The target is a bacterial DNA-binding transcriptional regulator of the MarR family.

Target sequence: MTRNDASHAALSDAEELGHEGRAGHEDHAMLKLWLRMLASTTQIEAEIRRRLRERFGISLARFDYMAQLHRYKDGLKMRVLSRYLMVTGGNVTGLTDELEREGMVARAPSPDDRRAWIVSLTPAGRRTFETMASEHEQWILEMFSGLDMKTVKQMHSQLGLLRVHVMRGEAGVEEG

Starting antibody Fv, with the heavy and light chains each numbered sequentially: VH: EVQLQESGPSLVKPSQTLSLTCSVTGVSISSMFSNWIRKFPGNKFEYMGYIIIADIPYYNPSLKSRISFTRDTSKNQFYLKLNSVTTEDTATYYCAIYAFQIWGAGTTVTVSS VL: DVVMTQSPVSLPVSLGDQASISCRSSQSLVYSKRNTYLHWFLQKPGQSPKLLIYKVAERLSGVPDRFSGSGSGTDFTFKISRVEAEDLGVYFCFQDTSDPITFGGGTKLEIK

The two are predicted to dock like this:
Amino acid sequence: MTRNDASHAALSDAEELGHEGRAGHEDHAMLKLWLRMLASTTQIEAEIRRRLRERFGISLARFDYMAQLHRYKDGLKMRVLSRYLMVTGGNVTGLTDELEREGMVARAPSPDDRRAWIVSLTPAGRRTFETMASEHEQWILEMFSGLDMKTVKQMHSQLGLLRVHVMRGEAGVEEG
Amino acid sequence: EVQLQESGPSLVKPSQTLSLTCSVTGVSISSMFSNWIRKFPGNKFEYMGYIIIADIPYYNPSLKSRISFTRDTSKNQFYLKLNSVTTEDTATYYCAIYAFQIWGAGTTVTVSS
Amino acid sequence: DVVMTQSPVSLPVSLGDQASISCRSSQSLVYSKRNTYLHWFLQKPGQSPKLLIYKVAERLSGVPDRFSGSGSGTDFTFKISRVEAEDLGVYFCFQDTSDPITFGGGTKLEIK
């Protein structure tokens, strides 16, 4: 059995990979690519979600919430956080209340709009997030281990080109 | 009401291991940033370190070779062990949470022959 | 480690006087534009420490407005506008910007 036959057999046997493995090979090449990308990113995210729950007992939403505040050291308005996390304002409020009760975040009136609240990480929140982020990075390295570096670099480059291509299409539409 | 209480021996002999417990009521320690601090005679405070989510500790480098923190979330307690104590470890030991807004009453430990 | 230098060591006052305590750090305590993690607490004999001022100037809930904090960078001041008997004790600054957390040596507020 050649390397190509083994690779093809693995994909065929992995019916639990979902719909991208069952689509016709020669038809709809762009759709097949999209479905494989979606399946791959969904698998990676599911593993991250599982490890966050098992290791830290937290949701991905909570991890991403703290990640945004770590990036923006002076904090963010709650509606900006809601947009970054693509969650409802009520969900952001609930996370903020919980994290504040745990001493991980603090609210302050916005200096530019006293009706708005700025949420920021406390020093405890920063230390806690940095610890979790360090382990999260190791999980990524482990999941990608065993891929040769040529493959990793090619995928990184090709995904970068795809992102630029998609952005160019949006810019062209906006100009029209 | 959130309360913290330190417990352990009041007298320990040099070279022994000091073991202290912080018992917490009114809130779960599972997600808390949980701290140990000590105060020497003469009003000198020293931060000893913290333990956070997933039982991950930070130790003040001055104590790193001698100290360990653990916790038991089912009992809502967190713990300090300090190995190889000397008379210079005589202090009042405190636990604290909520960015030092809530402290225990403190427990005085004397290290003496 | 960030060294915290507090002065005076002892501050005798009469009731009703203003009290002023200085705290200096060996390096900037600025984490970000809005966040400088310098805090003040009081300890009375036989009692737990009580946090009074968070982030230079923010009074904790229940702390009387006669207590205030100010300063920036490396130089900080704690003030009591009118000392009351319940204010007597030892005041400490500490920094939470850099690990390890470090404390000032304390200032004992006492009656003349």

None of these antibodies was made or assayed, so every structure and every effect on binding is a computed prediction.

Round 1 introduced light R34→Y, which left predicted binding about the same. In CDR-L1, the arginine had lain against target D74 and hydrogen-bonded to it through its own backbone. Tyrosine kept both interactions and also reached target P111, while light N35 gained a hydrogen bond to D74. A backbone bond does not require a particular side chain, which may explain the tolerance. The starting design remained the running best.

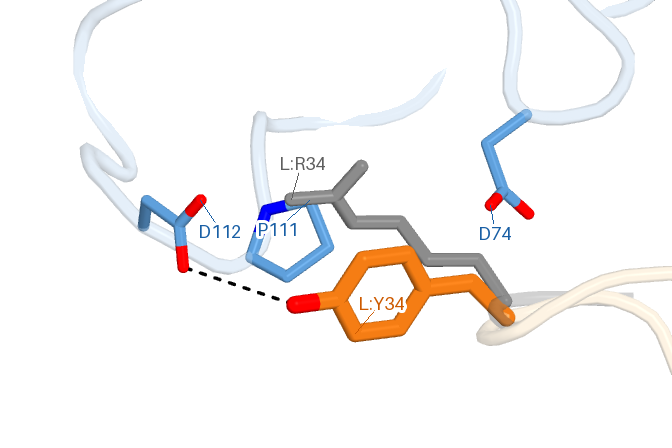
Light R34→Y near target D74, P111 and D112, with the old side chain in gray, the new one in orange and target residues in blue. Dashes in these pictures mark polar contacts in a single prediction; the description keeps to bonds found in a majority of the models.

Round 2 combined light Y37→S + D96→N and was predicted to weaken binding severely. Light Y37, in CDR-L1, had hydrogen-bonded to the backbone of target L121 and rested on P123. Light D96, in CDR-L3, had also touched P123 and formed a salt bridge with target R127. Serine has far less reach than tyrosine, and asparagine lacks aspartate's charge, so either could have mattered. The variant could not be placed reliably on the target and was discarded.

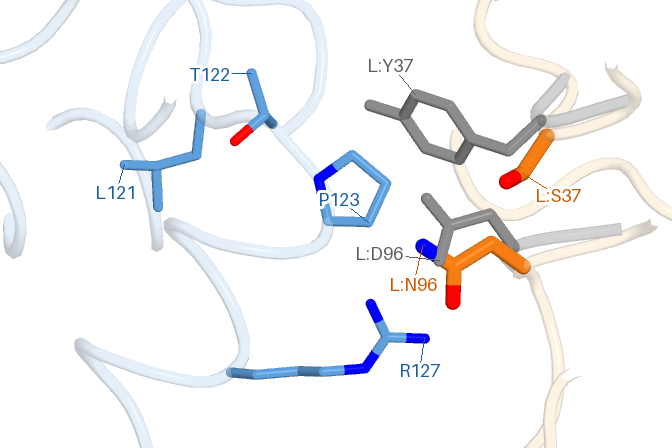
Light Y37→S + D96→N, overlaid on the earlier pose, with target L121, T122, P123 and R127.

With heavy F33→I + I53→L in round 3, the modelled interface improved. At heavy position 33, in CDR-H1, isoleucine kept the phenylalanine's contacts with target A124 and R127. At heavy position 53, in CDR-H2, leucine still met target F56 and M132 and now touched T128 too. Elsewhere, heavy Y98 moved its hydrogen bond from the backbone of target R101 to that of E100 and picked up G103, and light I101 came against target R127. The aliphatic pair plausibly fitted this helical surface more closely, although neither mutation could be credited alone. Both were carried forward in the new running best.

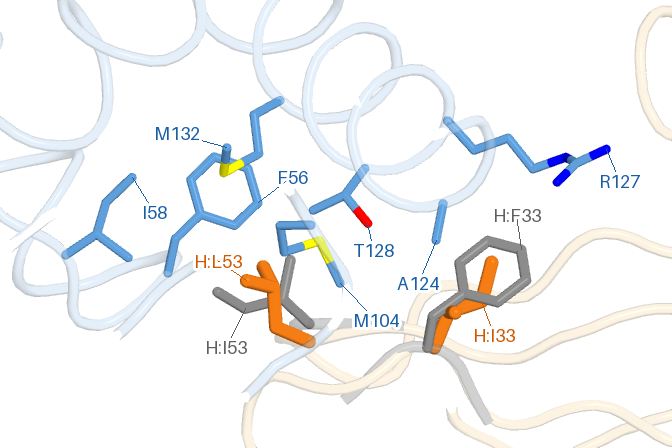
Heavy F33→I + I53→L with target F56, I58, M104, A124, R127, T128 and M132.

In round 4, light D99→T was expected to reduce affinity sharply. The CDR-L3 aspartate had formed a salt bridge with target R127, whereas threonine offered only a hydrogen bond. The antibody shifted: heavy I33 and I52 met target M104, but heavy M32, I33 and Y50 lost target E102, A124 and R127, respectively. This suggested that the negative charge helped hold the whole pose, a job that a neutral hydroxyl could not take over. The aspartate was retained.

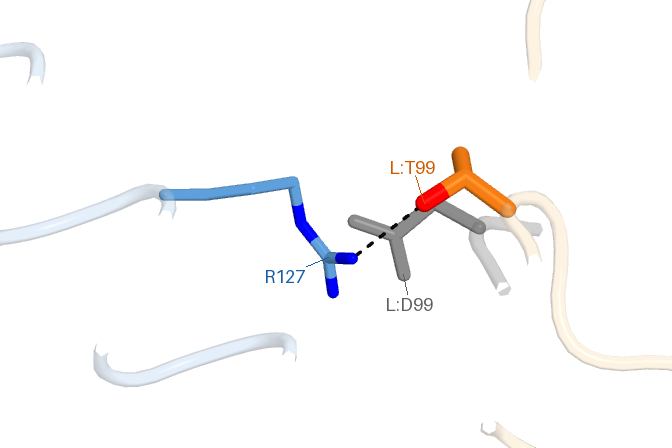
Light D99→T beside target R127, with the earlier antibody overlaid on the new pose.

Round 5 tested light S32→N, which was predicted to destabilize the complex greatly. The CDR-L1 serine had sat against target K73 and hydrogen-bonded to D74. Asparagine touched both, but bonded instead to the K73 backbone and to target S120. Again the pose moved, separating heavy M32 from target E102 and heavy I33 from A124. The longer side chain may have found its partners only by displacing the antibody, a reminder that extra local bonds need not improve an interface. The mutation was dropped.

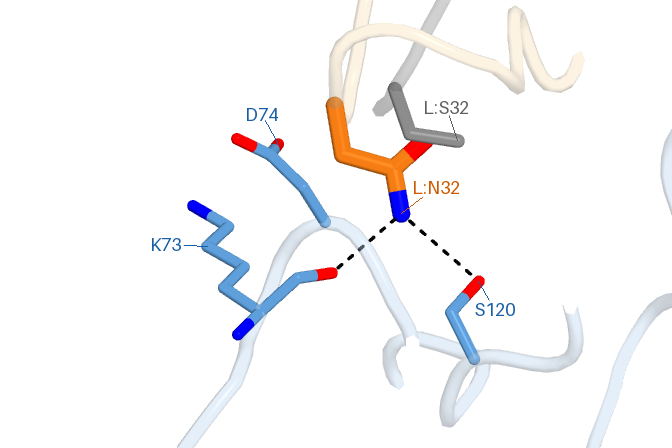
Light S32→N with target K73, D74 and S120, with the earlier antibody overlaid on the new pose.

Heavy S31→H + M32→F, the pair in round 6, was predicted to impair binding. Both CDR-H1 positions touched target E102 before and after the change. Heavy I56 gained contact with target F56, but heavy Y98 lost its hydrogen bond to the target E100 backbone. Placing rings side by side may have disturbed the neighboring CDR-H3, and the running best stood.

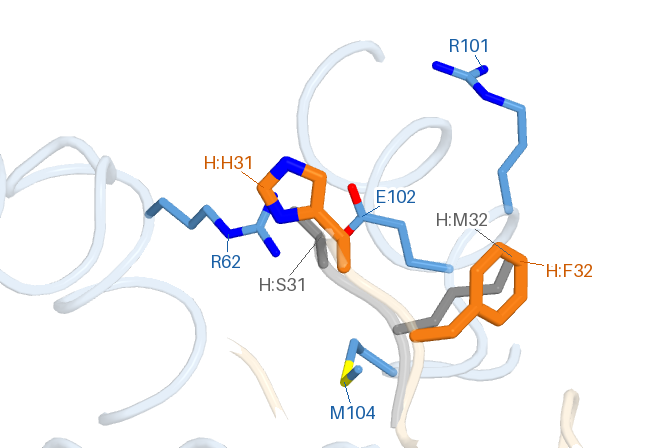
Heavy S31→H + M32→F with target R62, R101, E102 and M104.

Round 7 took heavy M32→F alone, and the modelled interface deteriorated markedly. Where methionine had nestled against target E102, phenylalanine only grazed R101 and E102, and the bond from heavy Y98 to target E100 disappeared again. A flexible side chain seemed to suit this spot better than a rigid ring. Since round 6 had fared less badly, histidine at heavy position 31 apparently offset part of the damage. Methionine stayed.

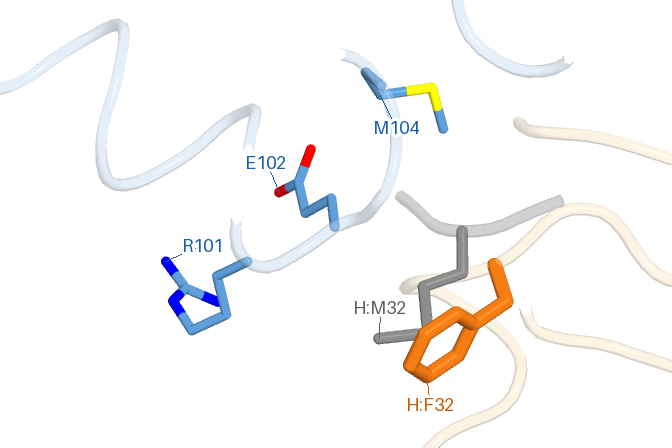
Heavy M32→F with target R101, E102 and M104.

For round 8, heavy A54→E + Y98→N was expected to reduce affinity substantially. The CDR-H2 alanine had touched target R55 and F56. Glutamate kept only F56 and formed no salt bridge with R55, despite their opposite charges. In CDR-H3, the short asparagine made no lasting contact, giving up the tyrosine's bond to the target E100 backbone and its packing against E102 and G103. Heavy M32 also left target E102. Losing the tyrosine was a plausible cause, but its effect was not isolated, and neither mutation was kept.

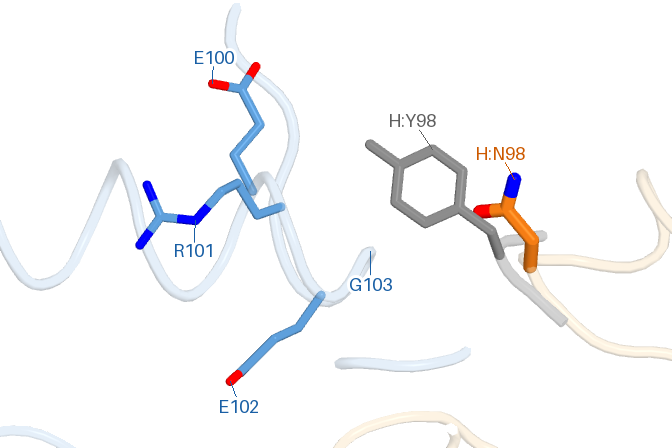
Heavy Y98→N with target E100, R101, E102 and G103.

Round 9 made heavy D55→V, which was predicted to weaken binding considerably. This CDR-H2 aspartate had no persistent contact with the target, and valine merely brushed target R55, so direct contacts did not explain the result. The neighbors changed, however: heavy L53 lost target T128, heavy A54 lost R55, and heavy M32 lost E102. Aspartate often supports tight turns that β-branched valine fits poorly, so the loop's shape may have suffered. The running best was unchanged.

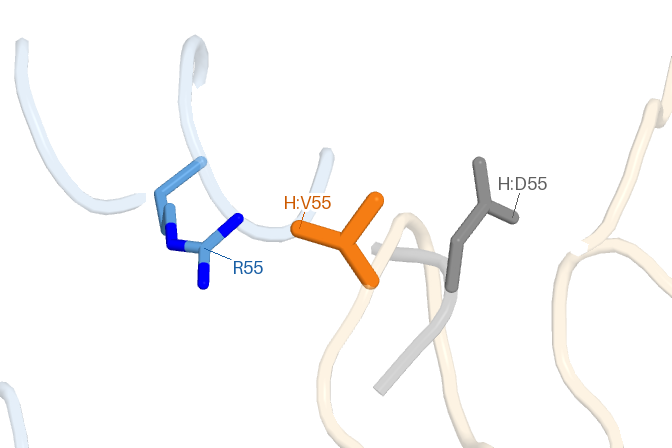
Heavy D55→V near target R55.

In round 10, heavy I33→V + light D96→N was predicted to destabilize the complex severely. Valine shortened the side chain that had met target A124 and R127, while asparagine removed the charge behind a salt bridge to R127. No dependable pose emerged, and the pair was rejected. Light D96→N had also been present in round 2, which cast suspicion on the lost charge, although it was accompanied by another mutation each time.

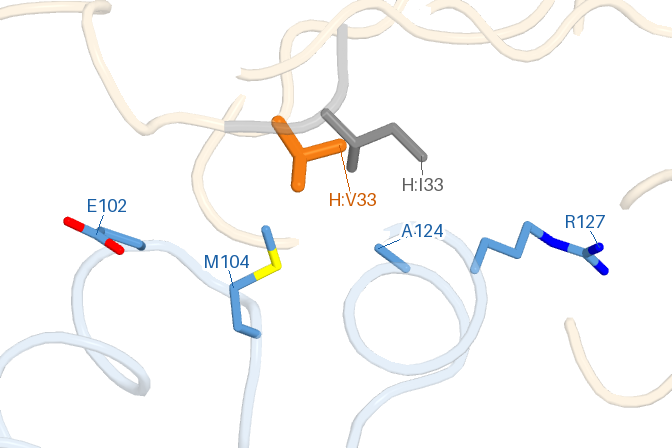
Heavy I33→V with target E102, M104, A124 and R127.

Round 11 paired heavy I33→G + light Y31→F, and predicted binding was greatly impaired. Glycine removed the side chain facing target A124 and R127 and could have loosened CDR-H1. Light Y31, in CDR-L1, had lain against target K73 and R126, and phenylalanine preserved its ring but not its hydroxyl. Glycine was chemically the more drastic change, but with no trustworthy pose the blame could not be divided. Both were set aside.

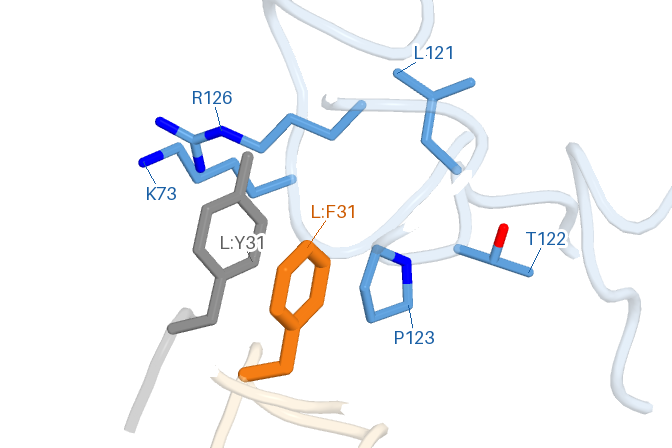
Light Y31→F with target K73, L121, T122, P123 and R126.

After heavy Y50→E + A54→W in round 12, the modelled interface deteriorated badly. Within CDR-H2, glutamate replaced the tyrosine's packing on target R127 with a salt bridge, and tryptophan met target I58 instead of the alanine's R55 and F56. The antibody was displaced, with heavy S31 and M32 leaving target E102 and heavy I52 leaving T131. The bulky tryptophan or the loss of the tyrosine ring could have driven the move. The new salt bridge did not compensate, and the variant was not kept.

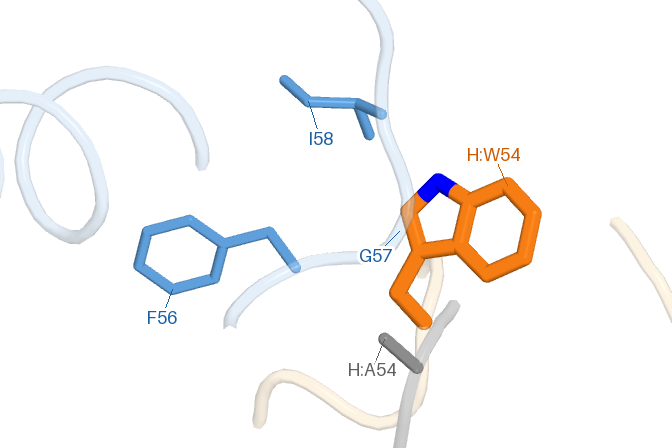
Heavy A54→W with target F56, G57 and I58, with the earlier antibody overlaid on the new pose.

Round 13 brought heavy I33→R + L53→P, which was expected to reduce affinity drastically. Arginine put a positive charge where isoleucine had met target A124 and the positively charged R127. Proline constrained the CDR-H2 backbone and removed the leucine that had reached target F56, T128 and M132. Repulsion and lost packing were both plausible, but the modelled placement was too uncertain to confirm either. The running best held.

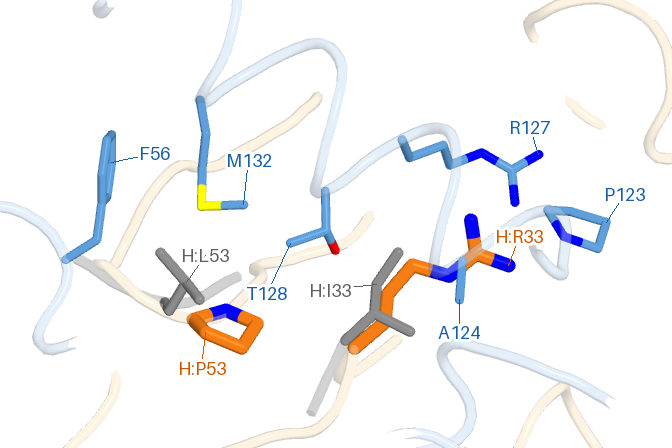
Heavy I33→R + L53→P, overlaid on the earlier pose, with target F56, P123, A124, R127, T128 and M132.

Heavy S31→F, in round 14, was predicted to strengthen binding. Serine had touched only target E102. Phenylalanine kept that contact and extended to target G57 and I58, although light I101 lost its contact with target R127. The ring probably covered nonpolar surface beyond serine's reach, in keeping with the apparent benefit of histidine here in round 6. This variant became the running best.

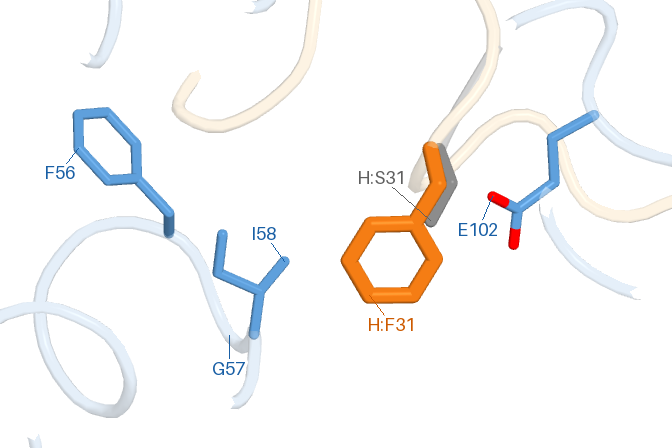
Heavy S31→F with target F56, G57, I58 and E102.

The best design overall carried heavy S31→F + F33→I + I53→L with the light chain unchanged. Its interface was modelled with confidence, and it was expected to have higher affinity than the starting antibody.

Final sequence: VH: EVQLQESGPSLVKPSQTLSLTCSVTGVSISFMISNWIRKFPGNKFEYMGYIILADIPYYNPSLKSRISFTRDTSKNQFYLKLNSVTTEDTATYYCAIYAFQIWGAGTTVTVSS VL: DVVMTQSPVSLPVSLGDQASISCRSSQSLVYSKRNTYLHWFLQKPGQSPKLLIYKVAERLSGVPDRFSGSGSGTDFTFKISRVEAEDLGVYFCFQDTSDPITFGGGTKLEIK

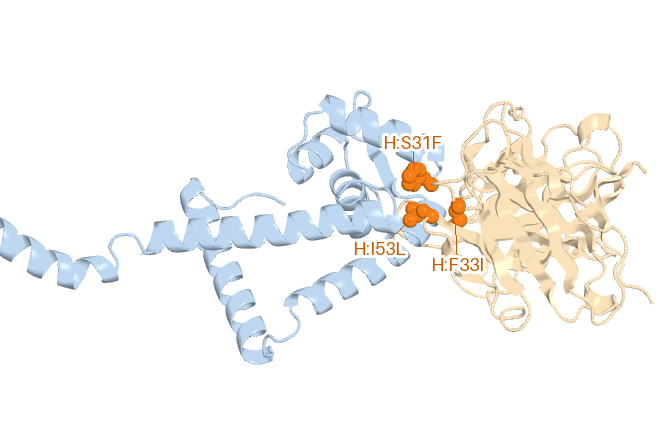
The whole final complex, with the target in pale blue, the antibody in pale orange and side chains that differ from the start as orange spheres.

For this target, the predictions favored mainly nonpolar packing from the heavy chain and precise polar contacts from the light chain. On the heavy side, that meant an aromatic ring at position 31 toward target G57 and I58, flexible methionine at 32 against E102, and isoleucine at 33 paired with leucine at 53, facing A124 and the F56, T128 and M132 patch. Heavy D55 was worth preserving despite making no steady contact. Heavy Y50, A54 and Y98 also belonged to the favored interface, though they were changed only in pairs.

On the light side, the predictions favored negative charge toward target R127, clearly at D99 and probably at D96, and a small serine at 32 beside target D74. Light Y31 and Y37 stayed against target K73 and P123, respectively, while light position 34 accepted either arginine or tyrosine. They argued against neutralizing the CDR-L3 aspartates, lengthening light S32 or putting a ring at heavy 32, and, less certainly, against shrinking or charging heavy 33 or enlarging heavy 54. New hydrogen bonds or salt bridges did not pay in these models when they came with a shift away from the established pose.